A phenylalanine on a helix, flanked by nonpolar side chains with glutamates farther out, marks the site addressed here on an Rrf2 family transcriptional regulator from Bacillales.

The target sequence: MINTRLAIGIHILAFVECVPEKDSINSEIVSESIGTNAVVVRRMSSALKKAGLLKSVSIKKGLMLAKKPENITLYEILKAVDPSNELFIAHQKVNPQCTYGQSIVKVIENEFRLLQFELEENLKKKTLHDIMKKVVNN

The starting binder, a nanobody: EVQLVESGGGLVQPGGSLRLSCAASGFQFIFYFMSWVRQAPGKGLEWIGRISLFGKTKYNPSLQSLVTISRDNSKNTLYLQMNSLRAEDTATYYCARLRLSNYAMDYWGQGTTVTVSS

Co-folded model of the target and the binder:
């Protein structure tokens, strides 16, 4: 399903890396800068922390990256914020007694699985650093 | 050293528009929230608004329909667009750099004066 979770995850990590005052970063400041609400920021930040991409500066205070931007892939961010991501979902309403209809669904499912794999392999080749480099250079 | 230099002030007719500029130097402008404030003669400071490093703005609700803050990170410049100016908008206008802690204003420009008079 298409959603904005990957973009929000990238945006949170980019904001945290750019801002010099790491110990002053909280969900309200992040939400103001990236244009989403603080509840979404808290939820996504929690997921990013669980994935080892984000950490507190001190106990429950501030935010900083847990890894260098060069070592954070877009795939890692995707799996942190949208772990069950599938862009294409095959239609499942097929007559169970229709052999041809069941075969078509299985072919479609296999094609979608291959496309998903290719997308994910491409995301493993892209880093947060690559994104931030383009932002700074613009 | 951190420097903020406002420009673009002057005399303008009521109903007119004006764009103020703030040239920033001595720090990495792209990594900071920025703000505009103004002070009318004999009055206290009035907050106009702020802009995040990514361009999202927040305004004083009483001025929201009259002003637009923008930034050009490639030129290290902050802008204030003002429209439909009235005599009560006569003031000295300052840009300021913000800290994230309480959005405190740690560095200010010298100000540029806008006079709205027929």
């Amino acid at each position: 399903m298409i959603n904005t979770r990957l973009a929000i995850g990238i945006h949170i990590l980019a904001f945290v890396e750019c801002v010099p005052e790491k110990d002053s970063i909280n969900s309200e400041i992040v939400s103001e800068s990236i244009g989403t609400n603080a509840v979404v920021v808290r939820r996504m930040s929690s997921a990013l922390k669980k994935a080892g991409l984000l950490k507190s500066v001190s106990i429950k205070k501030g935010l900083m990256l847990a890894k260098k931007p060069e070592n954070i892939t877009l795939y890692e961010i995707l799996k942190a914020v949208d772990p069950s991501n599938e862009l294409f979902i095959a239609h499942q309403k097929v007559n169970p007694q229709c052999t041809y209809g069941q075969s078509i669904v299985k072919v479609i499912e296999n094609e979608f699985r291959l496309l998903q794999f290719e997308l994910e392999e491409n995301l493993k080749k892209k880093t947060l650093h690559d994104i931030m480099k383009k932002v700074v250079n613009n | 050293e951190v420097q903020l230099v406002e420009s673009g002030g002057g005399l303008v007719q009521p109903g007119g528009s004006l764009r103020l500029s703030c040239a920033a130097s001595g720090f990495q402008f792209i990594f900071y929230f920025m703000s505009w404030v103004r002070q009318a003669p004999g009055k206290g400071l009035e907050w106009i608004g702020r802009i995040s490093l990514f361009g999202k703005t927040k305004y004083n609700p009483s001025l929201q329909s009259l002003v637009t803050i923008s930034r050009d990170n490639s030129k290290n410049t902050l802008y204030l667009q003002m429209n439909s100016l009235r005599a009560e908008d006569t003031a000295t206008y300052y840009c300021a750099r913000l800290r994230l802690s309480n959005y405190a204003m740690d560095y200010w420009g010298q100000g540029t004066t806008v006079t709205v008079s027929s």

Every structure and every shift in binding here is computed, not measured. Residues are numbered sequentially along each chain, without an antibody scheme.

That phenylalanine is the target's Phe15. At the outset it meets the binder's Phe33, from the first binding loop (CDR1), and Leu53 and Phe54, from CDR2, while CDR3 reaches target Glu21. Each step makes swaps in the current lead, the best binder so far, which to begin with is the starting design.

What happens when CDR3 takes Arg99Lys/Leu100Tyr?

Result: The variant ranks worse and is set aside. In the lead, Arg99 forms a salt bridge with target Glu21, while Leu100 lies against Val19, Glu21 and Ile29. Lysine keeps the charge with a different geometry and tyrosine adds bulk, so either may spoil the fit, but the variant has no reliable modelled pose to inspect.

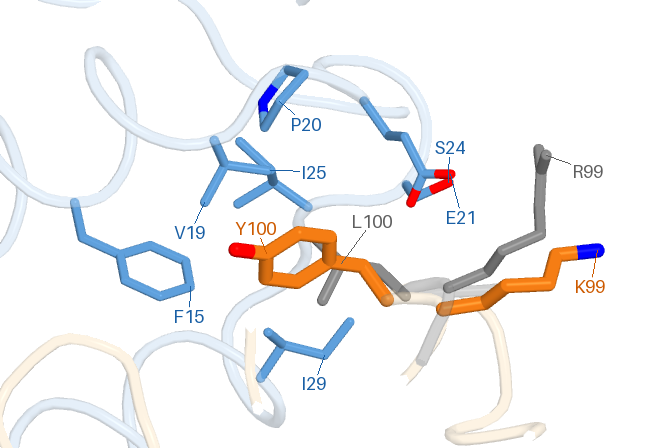
Arg99Lys/Leu100Tyr, with old side chains in gray, new ones in orange and target residues, including Val19, Glu21 and Ile29, in blue. Only one of the repeated predictions is pictured each time, with dashes for its possible hydrogen bonds; a bond that most other predictions lack is treated as absent in the text.

How does Leu98Phe/Ala104Thr, also in CDR3, fare?

Result: Predicted affinity is much higher, and this becomes the current lead. Position 98 only grazes target Glu21 before and after, and position 104 has no lasting contact, so direct contacts do not explain the gain. Elsewhere, binder Phe31 gains target Pro20, Phe33 gains Ile29, and Ser101 makes a backbone hydrogen bond to Glu21, while Leu100 loses Val19 and Tyr103 loses its hydrogen bond to Glu32. One or both swaps may reseat the loops.

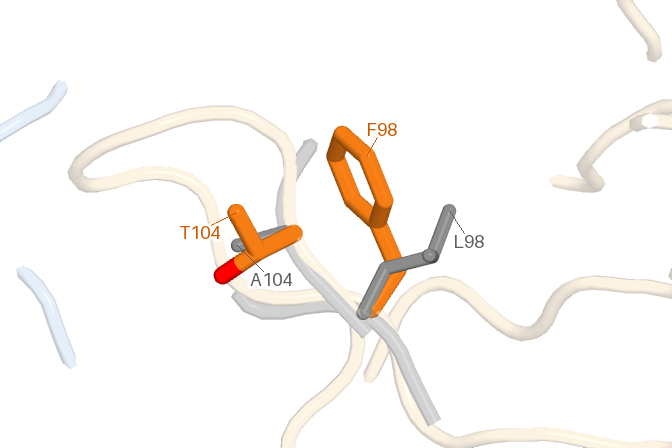
Leu98Phe/Ala104Thr, with no target residue near enough to draw.

What do the lysines of Leu100Lys/Ser101Lys do in CDR3?

Result: They are predicted to diminish binding sharply, and the lead stands. Both original residues make backbone hydrogen bonds to target Glu21, and Leu100 also rests on Ile29. The variant cannot be placed with confidence. Nearby acids might seem to invite lysine, but charge probably cannot replace leucine's nonpolar fit.

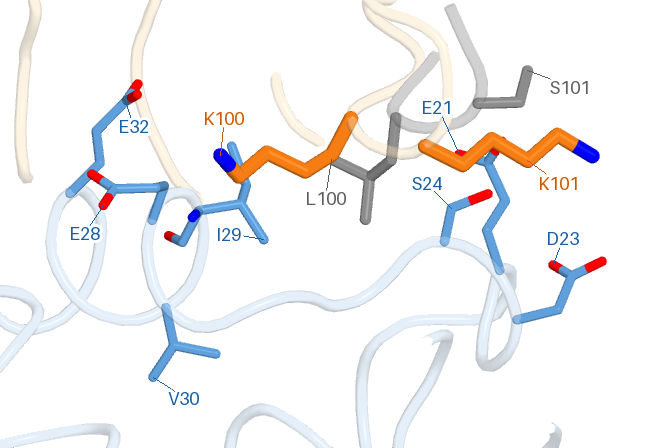
Leu100Lys/Ser101Lys laid onto the lead's pose, near target Glu21, Asp23, Glu28 and Ile29.

What about Phe33Ile/Ser52Asn, spanning CDR1 and CDR2?

Result: The pair ranks far worse and is dropped. Binder Phe33 bridges target Phe15 and Ile29, and Ser52 hydrogen bonds to target Ser33. No dependable pose remains, and either the lost ring or the longer polar side chain could be responsible.

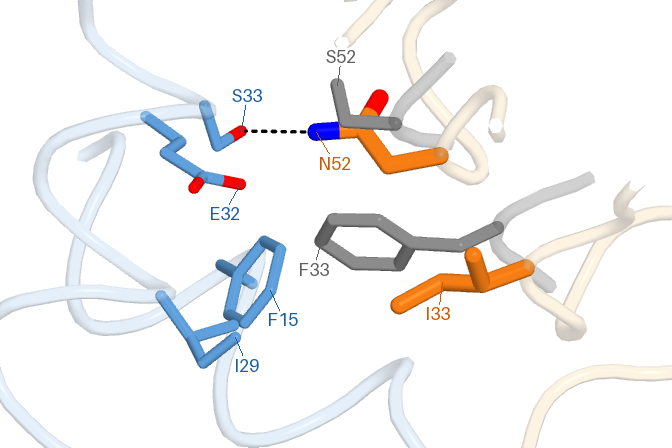
Phe33Ile/Ser52Asn beside target Phe15, Ile29, Glu32 and Ser33.

And if that isoleucine comes with a CDR1 neighbor, as Ile30Leu/Phe33Ile?

Result: Predicted affinity is lower, so the lead is unchanged. Leu30 settles against target Val136, which Ile30 only brushes, but Ile33 keeps Ile29 and loses Phe15. Binder Phe54 gains target Val135 and Lys58 a salt bridge to Glu32, while Phe31 leaves Pro20 and Arg99 stops packing against Glu21. Isoleucine seems too short to span what the ring does.

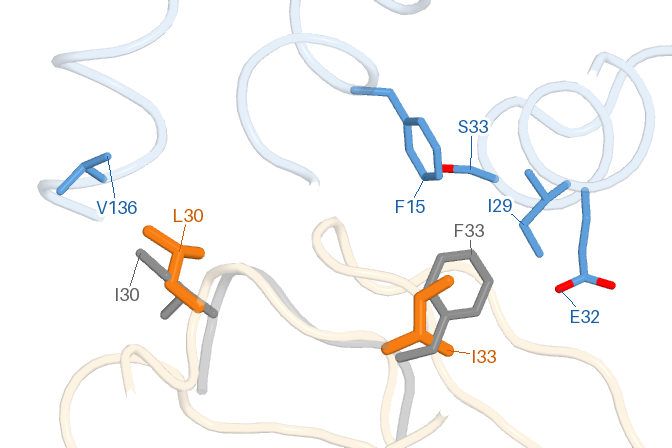
Ile30Leu/Phe33Ile with target Phe15, Ile29 and Val136.

Where does Phe31Leu/Tyr103His, in CDR1 and CDR3, land?

Result: It is computed to be strongly unfavorable and is not kept. Leu31 still meets target Cys18 and Pro20, His103 gives up tyrosine's faint touch on Ile29, and binder Arg99 no longer lies against Glu21. Such modest changes do not explain so large a drop.

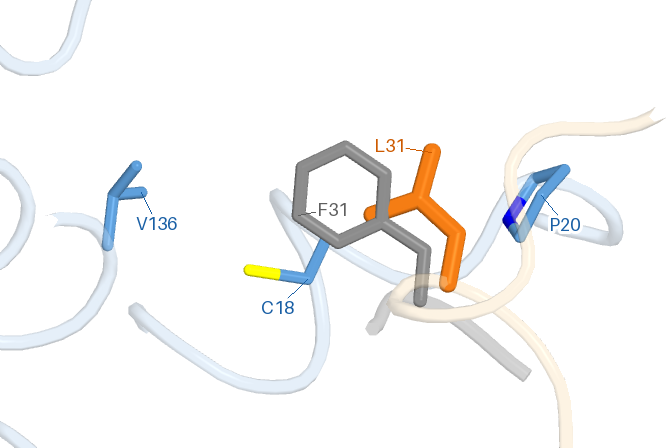
Phe31Leu among target Cys18, Pro20 and Val136.

What follows from Phe33Leu/Lys58Tyr?

Result: The design ranks far below the lead and is discarded. The swaps remove the ring that joins target Phe15 and Ile29, along with a CDR2 positive charge lying against target Glu32. Both losses plausibly matter, though the variant's placement is too uncertain to tell.

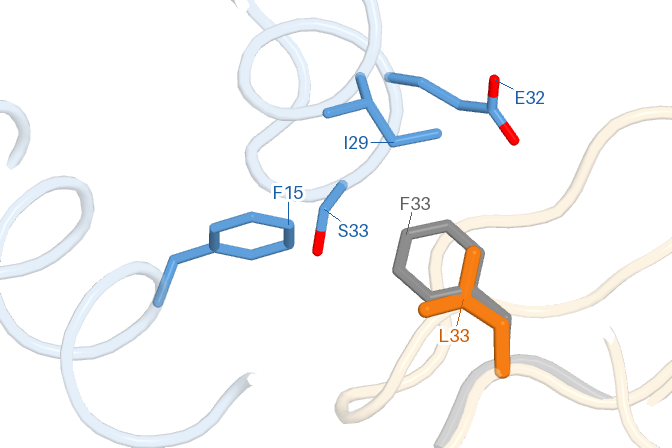
Phe33Leu overlaid on the lead's pose, with target Phe15, Ile29 and Glu32.

How is Ser52Ile/Phe98Met received?

Result: It is predicted to be very damaging, and the lead holds. Isoleucine cannot make Ser52's side-chain hydrogen bond to target Ser33, and flexible methionine replaces a ring that skims Glu21 and may brace CDR3. No trustworthy pose emerges to separate these explanations.

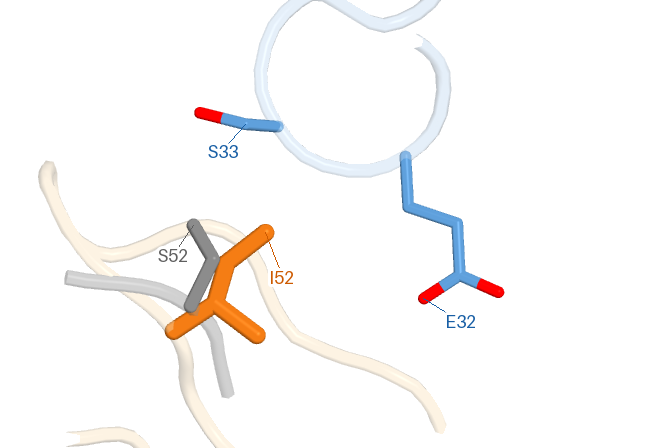
Ser52Ile next to target Glu32 and Ser33.

What does Phe54Glu/Tyr103Leu bring?

Result: Predicted affinity is far lower, and neither swap stays. Binder Phe54 covers target Ala14 and Phe15, whereas Tyr103 scarcely reaches Ile29. The variant finds no convincing position, perhaps because burying a carboxylate on nonpolar surface strips its water with little in return.

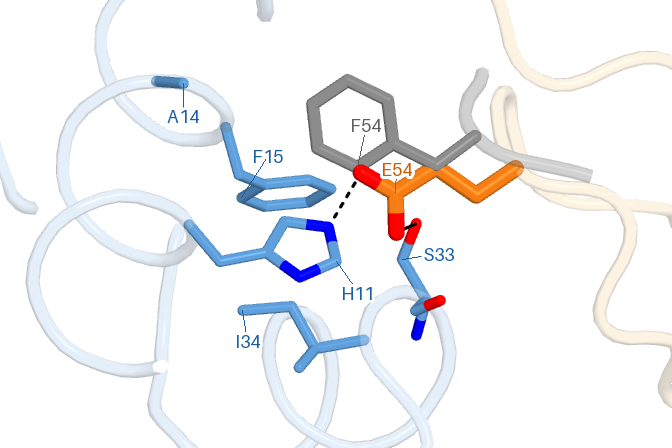
Phe54Glu facing target His11, Ala14 and Phe15.

What if one side chain shrinks and another grows, in Phe33Leu/Tyr103Trp?

Result: This step ranks much worse and is left behind, with no credible pose. A larger ring at position 103, on the fringe of target Ile29, apparently cannot make up for removing the one that engages both Phe15 and Ile29.

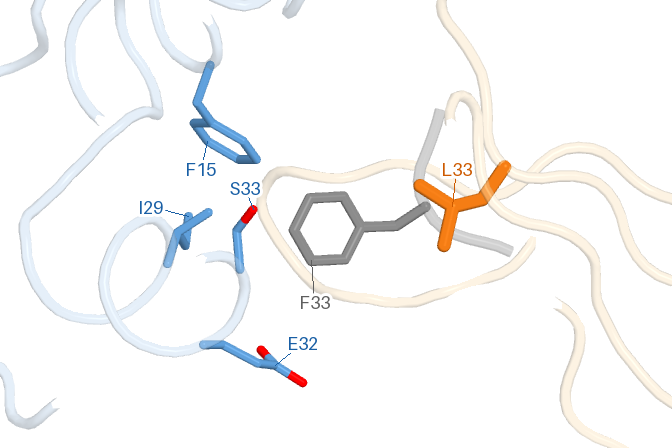
Phe33Leu near target Phe15, Ile29, Glu32 and Ser33.

How does Leu53Thr/Leu100Phe, in CDR2 and CDR3, compare?

Result: It is predicted to diminish binding greatly, so the lead remains. Phe100 keeps leucine's contacts and adds target Phe15 and Val19, and binder Tyr103 closes on Ile29. However, Leu53 nestles against target Phe15, Cys18 and Val19, whereas Thr53 merely grazes Phe15 and Ser33. Binder Phe33 also loses Ile29, Ser52 its hydrogen bond, and Lys58 its contact with Glu32. Added packing in one loop seems not to repay what the others lose.

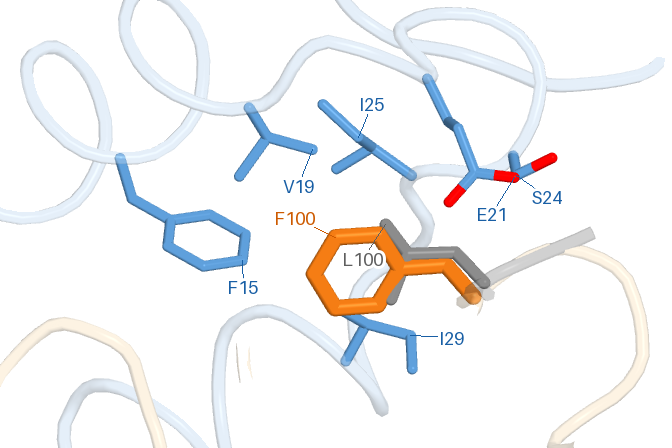
Leu100Phe with target Phe15, Val19, Glu21 and Ile29.

What comes of Phe98Tyr/Leu100Arg?

Result: The pair is computed to be highly unfavorable and is rejected. Position 98, only just touching target Glu21, gains a hydroxyl, and a charge replaces the leucine resting on Glu21 and Ile29. The new contacts are uncertain, but the outcome echoes that of the lysine variant at position 100.

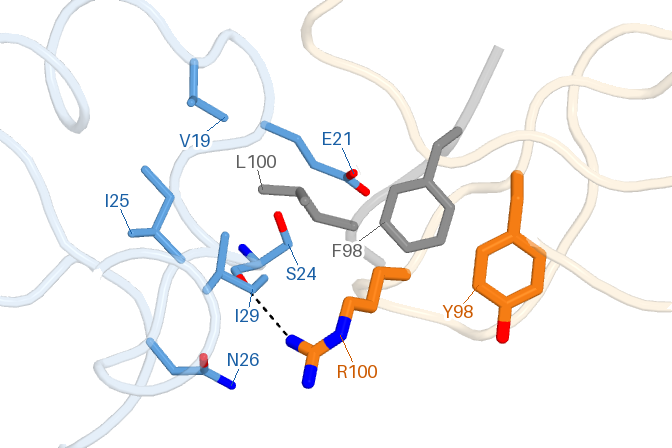
Phe98Tyr/Leu100Arg near target Val19, Glu21 and Ile29.

What is the effect of Tyr32Trp/Ser52Asp, in CDR1 and CDR2?

Result: It is predicted to boost binding, and both swaps join the current lead. Trp32 keeps tyrosine's contact with target Pro20 and extends to Glu21, while Asp52 preserves the packing and hydrogen bond with target Ser33. Binder Phe54 gains Val135, and Lys58 forms a salt bridge with Glu32. A broader ring alongside a preserved polar contact may explain the gain, though neither swap is tested alone.

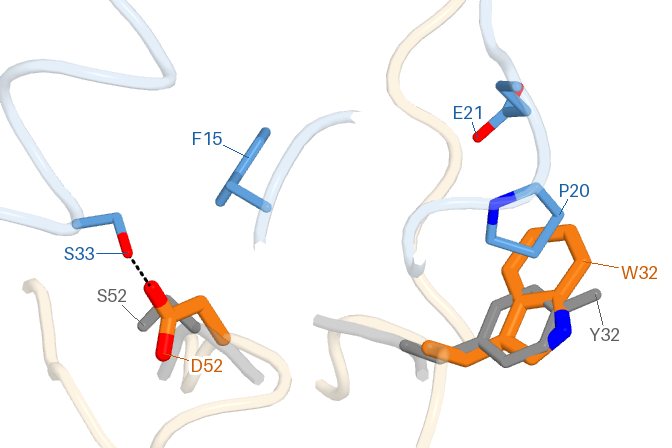
Tyr32Trp/Ser52Asp with target Phe15, Pro20, Glu21 and Ser33.

From this lead, where does Trp32Asn/Phe54Leu go?

Result: It ranks far worse and is not adopted. Trp32 lies over target Pro20 and Glu21, and Phe54 fits among His11, Ala14, Phe15 and Val135. The smaller replacements yield no reliable pose, probably because they cover too little of these surfaces.

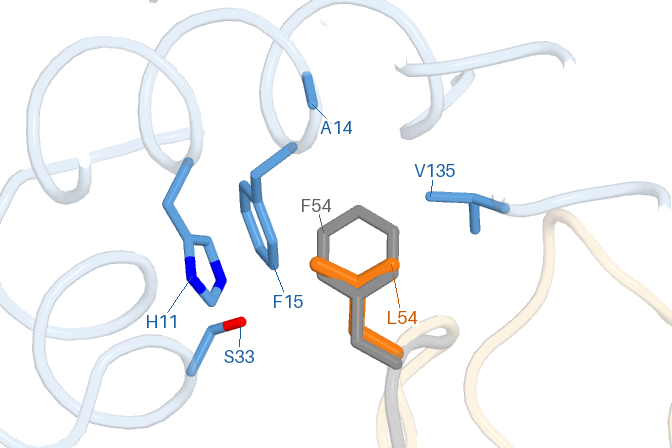
Phe54Leu among target His11, Ala14, Phe15 and Val135.

How about Phe31Trp/Leu100Lys?

Result: Predicted affinity is much lower, leaving the lead in place. Binder Phe31 sits against target Cys18, Pro20 and Val136, and Leu100 against Ile29. Tryptophan may crowd its niche, but the pose is unresolved and a charge at position 100 is again a suspect.

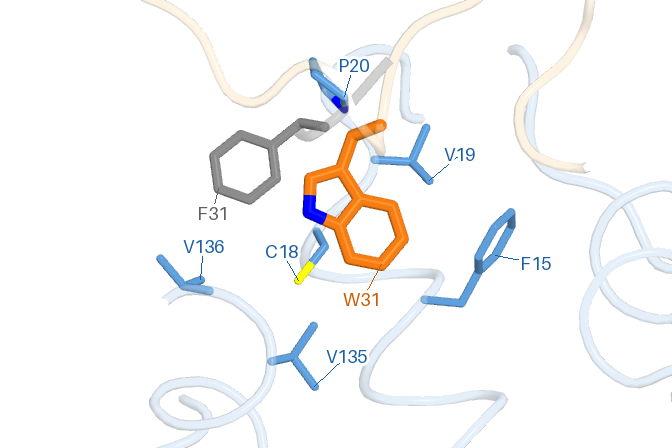
Phe31Trp beside target Cys18, Pro20 and Val136.

What does Phe54Val/Arg99His do?

Result: It is predicted to be severely damaging and goes no further. Valine likely falls short of the target patch around Phe15 that Phe54 fills, and histidine, shorter and mostly neutral, is a poor substitute in Arg99's salt bridge with Glu21. No clear pose is available to confirm either.

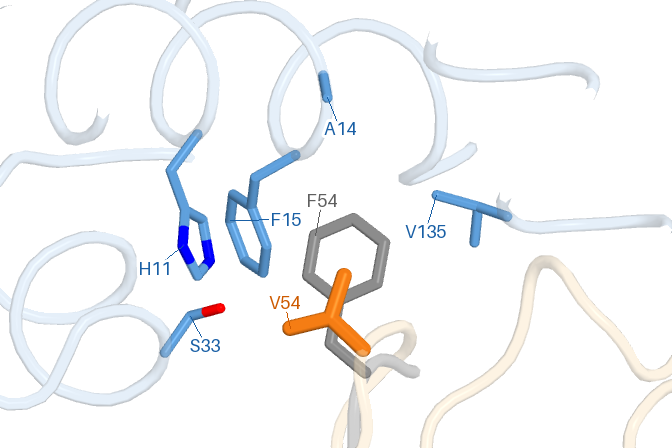
Phe54Val facing target His11, Ala14, Phe15 and Val135.

What happens with adjacent CDR1 swaps, Trp32Asn/Phe33Val?

Result: The variant ranks far behind and is set aside. It lacks the rings that cover target Pro20, Glu21, Phe15 and Ile29, and that lost surface may be why it has no well-defined position.

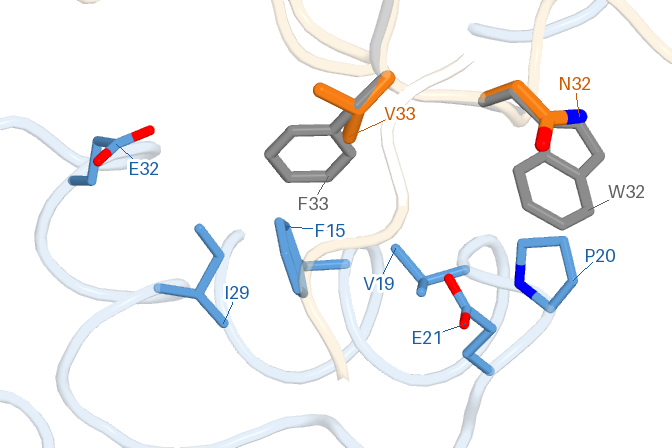
Trp32Asn/Phe33Val laid onto the lead's pose, with target Phe15, Pro20, Glu21 and Ile29.

How does Phe33Leu/Lys58Tyr behave now that Trp32 and Asp52 are present?

Result: It is again computed to be strongly unfavorable, and the lead is retained. Phe33 still spans target Phe15 and Ile29, and Lys58 now has a salt bridge with Glu32 that tyrosine cannot make. The pose is once more uncertain, suggesting that the newer residues do not compensate.

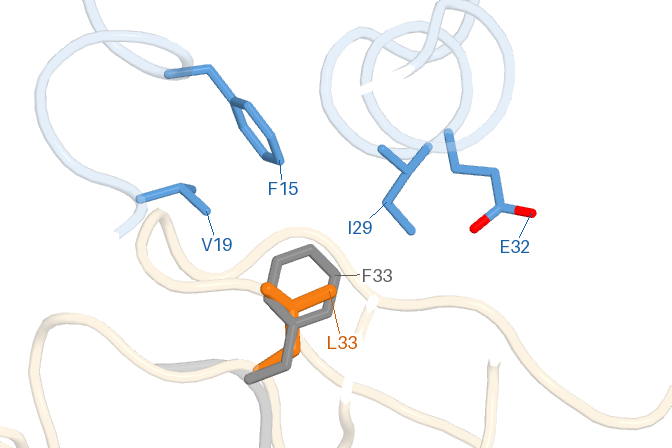
Phe33Leu with target Phe15, Val19, Ile29 and Glu32.

The best design overall carries Tyr32Trp/Ser52Asp/Leu98Phe/Ala104Thr. It ranks far better than the start, and its interface is modelled with confidence.

Its sequence: EVQLVESGGGLVQPGGSLRLSCAASGFQFIFWFMSWVRQAPGKGLEWIGRIDLFGKTKYNPSLQSLVTISRDNSKNTLYLQMNSLRAEDTATYYCARFRLSNYTMDYWGQGTTVTVSS

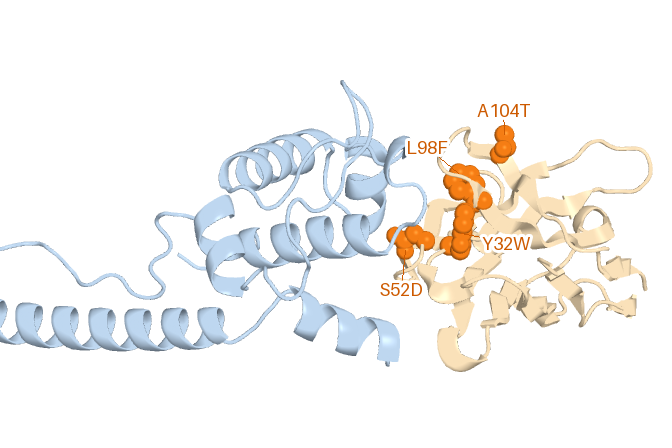
The whole final complex, with the target pale blue, the binder pale orange and side chains that differ from the start as orange spheres.

For this target, the predictions favor an aromatic, nonpolar center. Binder Phe33, Leu53 and Phe54 surround target Phe15, the rings of Phe31 and Trp32 cover the stretch around Pro20, and Leu100 rests on Ile29. Around that center they favor matched polar partners: Arg99 and the hydrogen bonds of positions 100 and 101 for target Glu21, Arg50 and Lys58 for Glu32, and aspartate or serine at 52 for Ser33. Phe98 and Thr104 are favored as a pair despite little direct contact.

Because the swaps come in pairs, individual blame remains an inference. Still, the predictions argue against giving up the rings at binder positions 31, 32, 33 and 54, putting charge or extra bulk at 100, or replacing the side chains that form salt bridges with the target's glutamates.